The target is a DUF5659 domain-containing protein from Thermotogales.

Target sequence: MREMSDFEKLSSMLIQYAAMLNTKIWICEKIGRRLSCIARAGDERYTESFIVYEDEKYLMFAEREIDEDEYVLIREIIERVKEMREPSESSDLKE

Starting nanobody, numbered sequentially along the chain: QVQLQESGGGLVQAGGSLRLSCAASGSINLIGTMGWYRQAPGKQRELVAHSTRFGEIDYADSVKGRFTISRDNAKNTVYLQMNSLKPEDTAVYYCNAETWDVGGDLQDYWGQGTQVTVSS

This is the structural model for those sequences.
């Protein structure tokens, strides 16, 4: 689909993980003192819930806290986001 | 709303160590990044160190290798271990917590500050 936006591509990926985690998830980019939603699996706007990931560029919200054994999926999500948006990072990590 | 309570400041000789603590209360589920800033007399407040809930840490160049930030998410508390203290570290140290509201705007919360004085 050449016409899918980056938002739609990231959201399609995110829906699969949200189903595995049984929660809605939103991913936002930090732009100064504001957040810009770059993907969602859930309602149009994120709800005030739980911060489940944060770094210098990104924040991820979920409807619930994420258990320790579930954080591997959170890390996979953020790695896929970075591969799609920051191609100079580690997308070639194989073997 | 978020309230921050600092402790652990004081007077110490150069080369000594101090550990600061900052406990958060209130709407703590909204807190992302916590950290420490300092302000010496006649200077602007500057970042010392900050940490996300997930271990993303940044330090000011002037404190790298001497200071260590750590965070206990279960207690909603951030710590600053200050080793090899120098007189130029003398300042009021402020705890900061960042929250993100429903509209996506950053809100900052600050403690009252704790004095650190390093004598020669």

Every complex described here is a model, and every binding outcome is a prediction rather than a measurement.

Problem: What does G32→Y, in the binder's CDR1, do to predicted binding?

Solution: Computed binding goes down sharply. G32 lies just within reach of target I51 and E54, and with tyrosine no reliable complex emerges. There is probably no room for a ring.

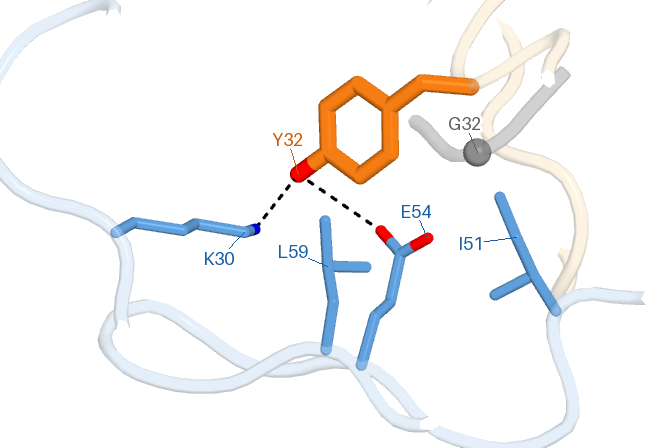
G32→Y near target K30, I51, E54 and L59, with the old side chain gray, the new one orange and target residues blue. Each close-up shows one of several predicted models, with close polar atoms joined by dashes; the discussion ignores those that don't recur across predictions.

Problem: How does G103→E in CDR3 compare with the parent, the best design so far?

Solution: It ranks better and becomes the parent. G103 only grazes target R45, whereas E103 hydrogen-bonds through its backbone to target R34. No salt bridge appears, so the benefit may come from loop shape.

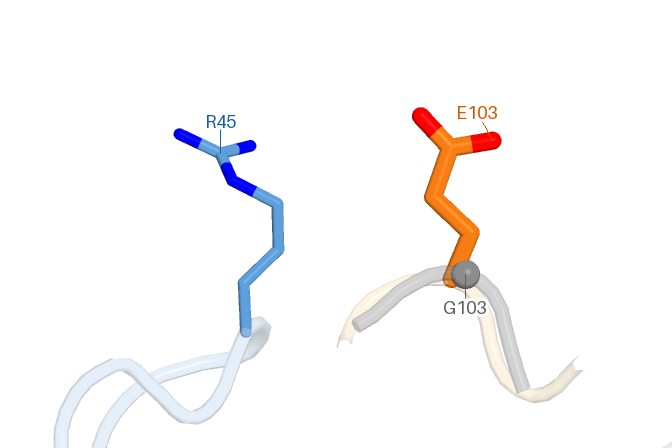
G103→E beside target R45.

Problem: What follows from L30→P in CDR1?

Solution: The design is predicted to bind worse. Leucine brushes target S49 and I51, while proline rests against I51. That closer contact does not explain the loss, though proline may constrain the loop unfavorably.

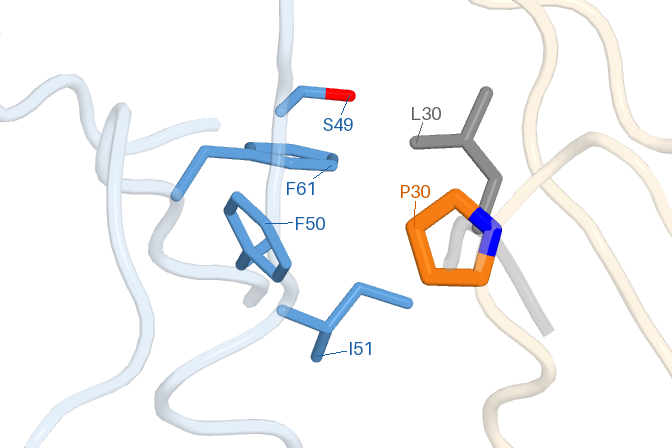
L30→P near target S49, F50, I51 and F61.

Problem: How does the CDR3 mutation W100→D fare?

Solution: It is expected to reduce affinity greatly. W100 lies against target K30, R33, R34, L35 and L59, and the aspartate design has no dependable binding mode. Despite the basic neighbors, a small acid probably cannot replace a broad ring covering leucines.

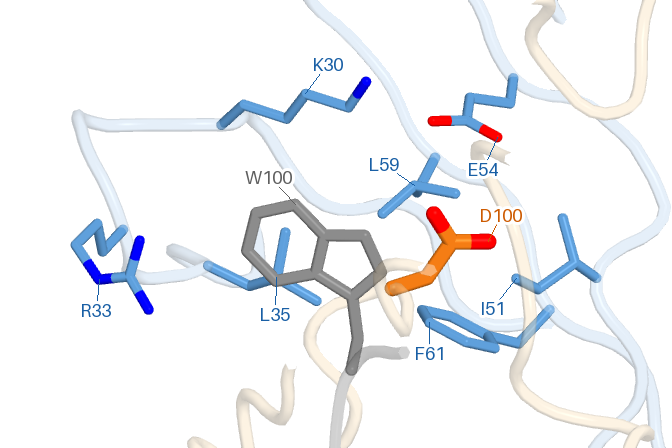
W100→D, overlaid on the parent's pose, near target K30, R33, L35 and L59.

Problem: What is the effect of Q107→T in CDR3?

Solution: Predicted binding is essentially unchanged, and Q107 stays. Neither side chain keeps contact with the target. Binder N29 gains a backbone hydrogen bond with target I51, to no clear benefit.

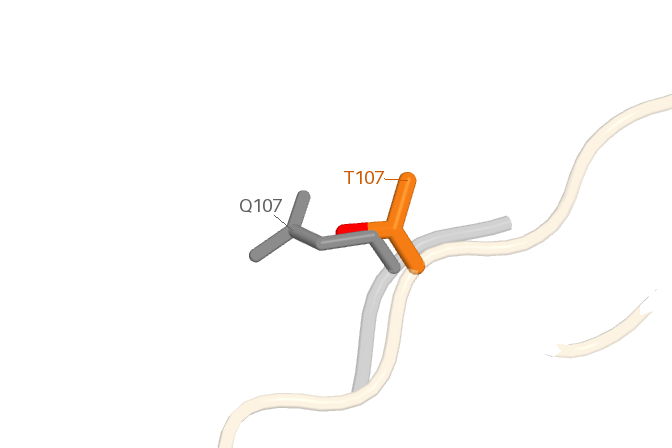
Q107→T, with no target residue close enough to draw.

Problem: In CDR2, what does T52→V do?

Solution: Computed binding goes down. Both residues sit against target E54, but binder F54 loses its packing on target I51, Y53 and E54 while gaining a backbone hydrogen bond to Y71. Replacing the hydroxyl with a methyl may shift the loop.

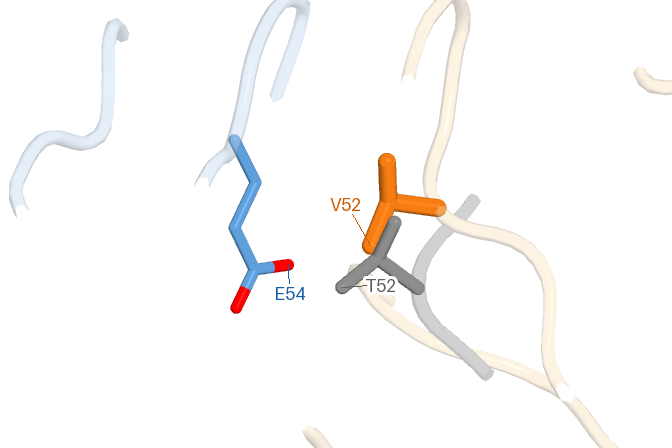
T52→V beside target E54.

Problem: How does F54→S in CDR2 fare?

Solution: The mutation is expected to enhance affinity and is carried forward. Phenylalanine spreads across target I51 through E54 and helix residue Y71. Serine keeps the Y53 contact and hydrogen-bonds to the target's E54 backbone, as binder T52 now does too. T52 also reaches target D55, and binder N29 pairs backbones with I51. A small polar residue seems to let the loops settle against this strand.

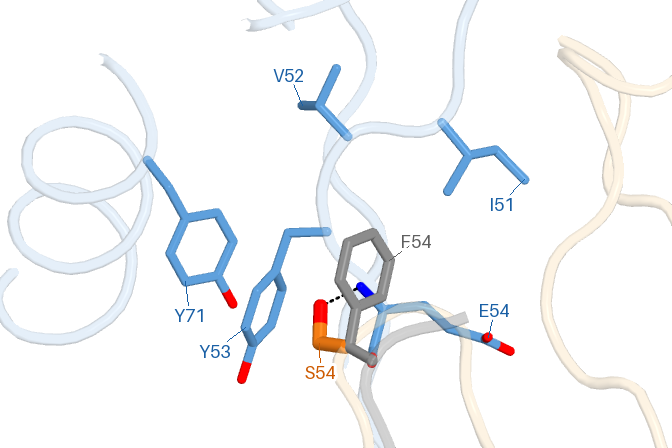
F54→S near target I51, V52, Y53, E54 and Y71.

Problem: What happens when L30→F, S54→Y, W100→F and D101→M are combined across the three CDRs?

Solution: The design ranks far worse, with no trustworthy pose. In the parent, binder L30 touches target S49, S54 bonds to the target backbone, W100 covers the L35 patch and D101 has no lasting contact. Losing serine's bond or shrinking the ring could matter, but neither is isolated.

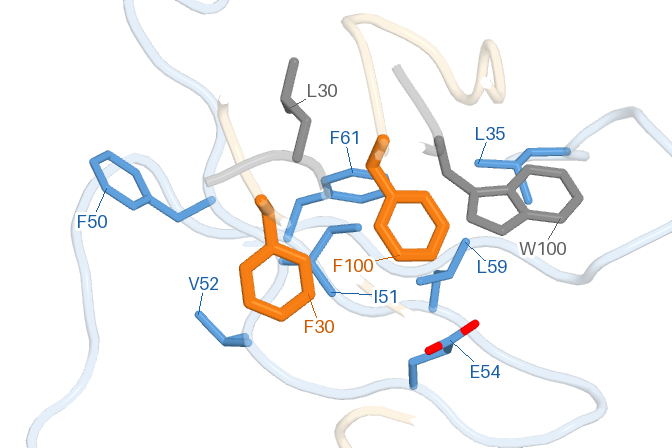
W100→F and L30→F, overlaid on the parent's pose, near target L35, F50, I51 and L59.

Problem: What about N29→I and L30→M in CDR1, with W100→N and G104→W in CDR3?

Solution: Predicted binding is greatly reduced, and the model finds no convincing complex. Isoleucine cannot make N29's side-chain hydrogen bond to the target's S49 backbone, and asparagine lacks W100's ring. Tryptophan may also crowd the spot where G104 pairs with target L35. Any of the mutations could contribute.

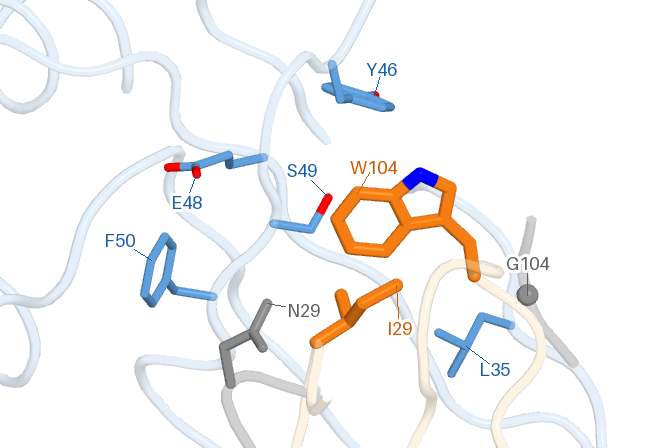
N29→I and G104→W, overlaid on the parent's pose, near target L35, Y46, S49 and F50.

Problem: What does L30→F do alone?

Solution: It is predicted to bind worse. Leucine rests on target S49, while phenylalanine only skims Y46, S49 and I51, apparently finding no snug fit. The loss is smaller than in the earlier combination, implicating the other mutations there too.

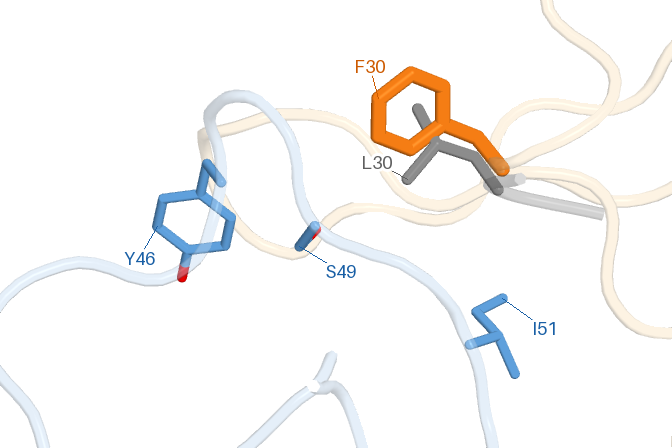
L30→F near target Y46, S49 and I51.

Problem: How does V102→T in CDR3 compare?

Solution: It ranks about level with the parent, which is kept. Valine leans on target Y46 and the similarly sized threonine on T47, apparently an even trade.

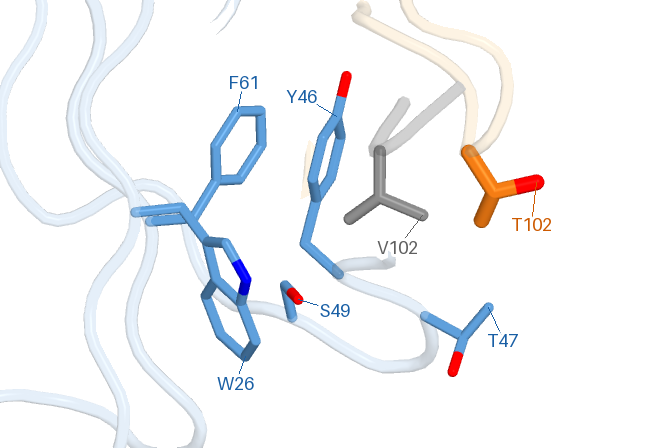
V102→T near target W26, Y46, T47, S49 and F61.

Problem: What results from R53→I and S54→E in CDR2, plus D101→R and L106→S in CDR3?

Solution: Computed binding falls steeply, and no reliable pose remains. Binder R53 and S54 normally hydrogen-bond along the target's I51–E54 strand, L106 lies on target R33, and D101 has no stable partner. Removing a positive charge and adding a negative one near target E54 and D55 may be costly, though the effects cannot be separated.

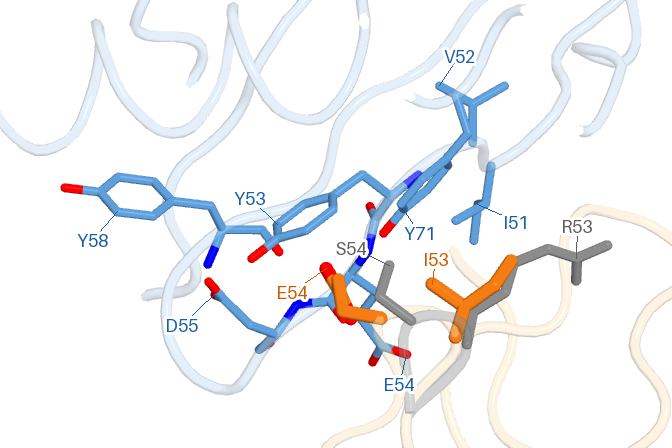
S54→E and R53→I, overlaid on the parent's pose, near target I51, Y53, E54 and D55.

Problem: How does CDR3 respond to D101→R, V102→G, E103→G and L106→M together?

Solution: Predicted binding is improved, and this design becomes the parent. R101 lightly touches target Y46, S49 and F61. G102 trades valine's Y46 packing for a backbone hydrogen bond to S49. Position 103, where glutamate no longer held a contact, returns to glycine and bonds to Y46. M106 keeps leucine's packing and backbone bonds with target R33.

Binder CDR2 gains contacts with target E54 and E56, although T52 and G104 lose hydrogen bonds and L30 loosens. Flexible glycines may help CDR3 fit, but no single mutation can be credited.

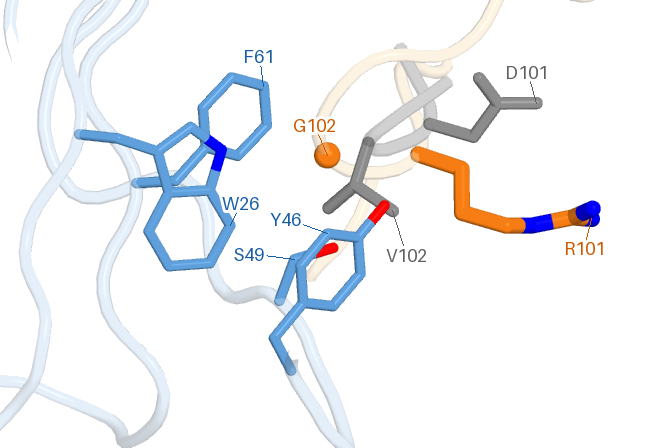
V102→G and D101→R near target W26, Y46, S49 and F61.

Problem: What do L30→V in CDR1 and R101→P, G102→T and D105→R in CDR3 do together?

Solution: They are expected to reduce affinity. V30 is as peripheral as leucine, P101 loses arginine's light contacts, and T102 touches target Y46 and bonds to S49. R105 replaces a salt bridge to target R34 with positive charge beside R33 and R34, a plausible but unisolated cause.

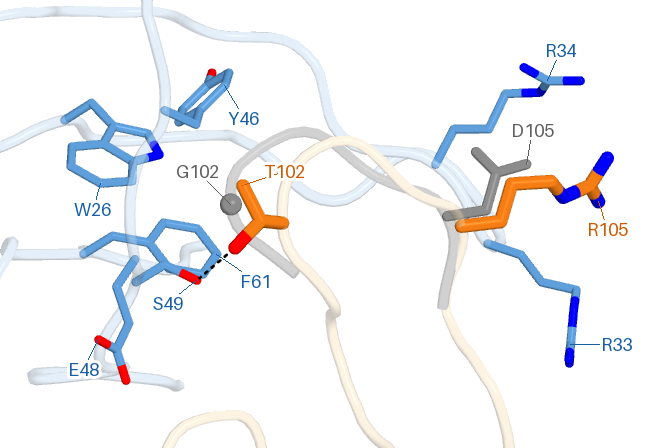
G102→T and D105→R near target R33, R34, Y46 and S49.

Problem: What is the effect of T52→Y in CDR2?

Solution: Computed binding holds roughly steady, so T52 stays. Both residues lie against target E54, D55 and E56. Binder E56 loses packing and a hydrogen bond to that loop, but also a like-charge contact, changes that may cancel.

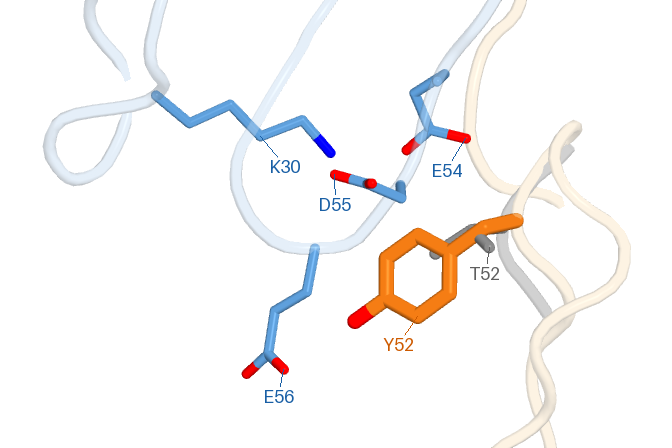
T52→Y near target K30, E54, D55 and E56.

Problem: How do I31→L, R53→K, S54→F and G102→V fare across the three CDRs?

Solution: The design ranks worse. Position 31 still just grazes target I51. Lysine keeps R53's charge but loses its hydrogen bonds to target I51 and E54. F54 trades hydrogen bonds for packing on the strand and Y71, and V102 does likewise on W26, Y46 and F61. This fits the earlier preference for S54, though the loss may be shared.

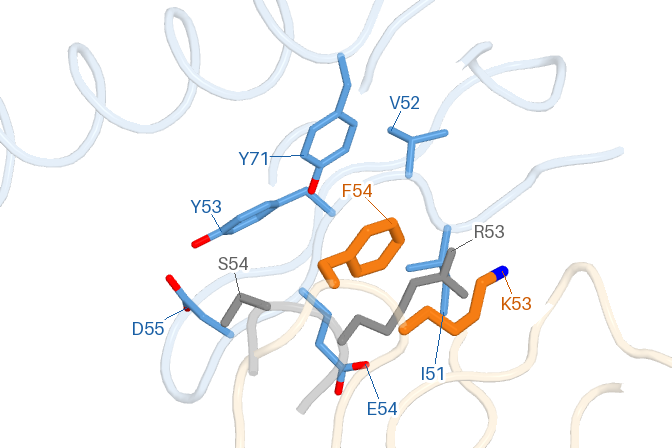
S54→F and R53→K near target I51, Y53, E54 and Y71.

Problem: What comes of E56→Y in CDR2 with W100→Y, G103→V and G104→M in CDR3?

Solution: The design is predicted to bind much worse. Binder Y56 removes a like-charge pairing and bonds to target Y53. However, Y100 keeps only target L35, L59 and F61, losing K30, R33, R34 and I51. V103 touches target C37 and Y46, but the backbone bonds from binder 102 and 103 vanish, and M104 adds no packing. The CDR3 losses probably dominate.

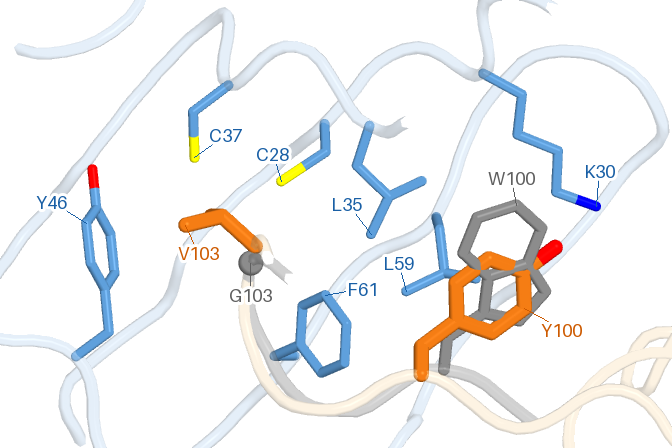
W100→Y and G103→V near target K30, L35, Y46, L59 and F61.

Problem: What happens with N29→I, I31→W, T52→Y and D108→V, spanning the three CDRs?

Solution: Predicted binding is sharply reduced. I29 loses hydrogen bonds to target S49 and I51, and V108 loses the salt bridge to R33. W31 still only brushes I51, and Y52 keeps threonine's contacts. Binder T33 also loses its backbone bond to target E54. Since T52→Y alone was neutral, the other mutations are likelier causes.

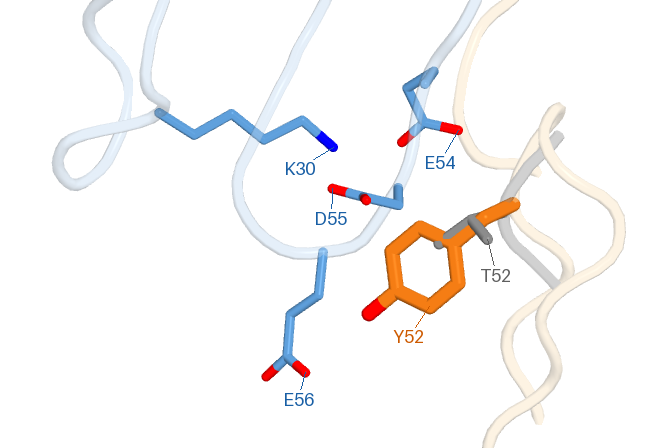
T52→Y near target K30, E54, D55 and E56.

The best design carries F54→S, D101→R, V102→G and L106→M, and ranks far better than the start, with a confidently modeled interface.

Final sequence: QVQLQESGGGLVQAGGSLRLSCAASGSINLIGTMGWYRQAPGKQRELVAHSTRSGEIDYADSVKGRFTISRDNAKNTVYLQMNSLKPEDTAVYYCNAETWRGGGDMQDYWGQGTQVTVSS

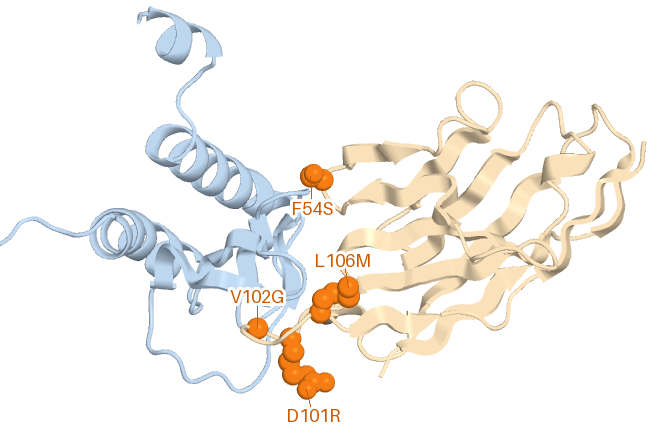
The final complex, with the target pale blue, the binder pale orange and side chains that differ from the start as orange spheres.

For this target, the predictions favor tryptophan at binder position 100, covering target L35, I51, L59 and F61 and the neighboring basic residues. They also favor hydrogen bonds along target S49–E54, supplied by binder N29, T33, R53 and a small polar S54. Position 52 accepts threonine or tyrosine, with valine predicted to bind worse.

In CDR3, the best design places glycines at 102 and 103 against the target's Y46–S49 loop, M106 on R33, and acidic D105 and D108 opposite R34 and R33. Support for these, and for N29 and R53, comes mostly from contacts and combined mutations, while T33 is untested.

The predictions argue against bulk at binder position 32, proline or phenylalanine at 30, phenylalanine at 54, replacing W100 and, less certainly, positive charge facing the target's arginines.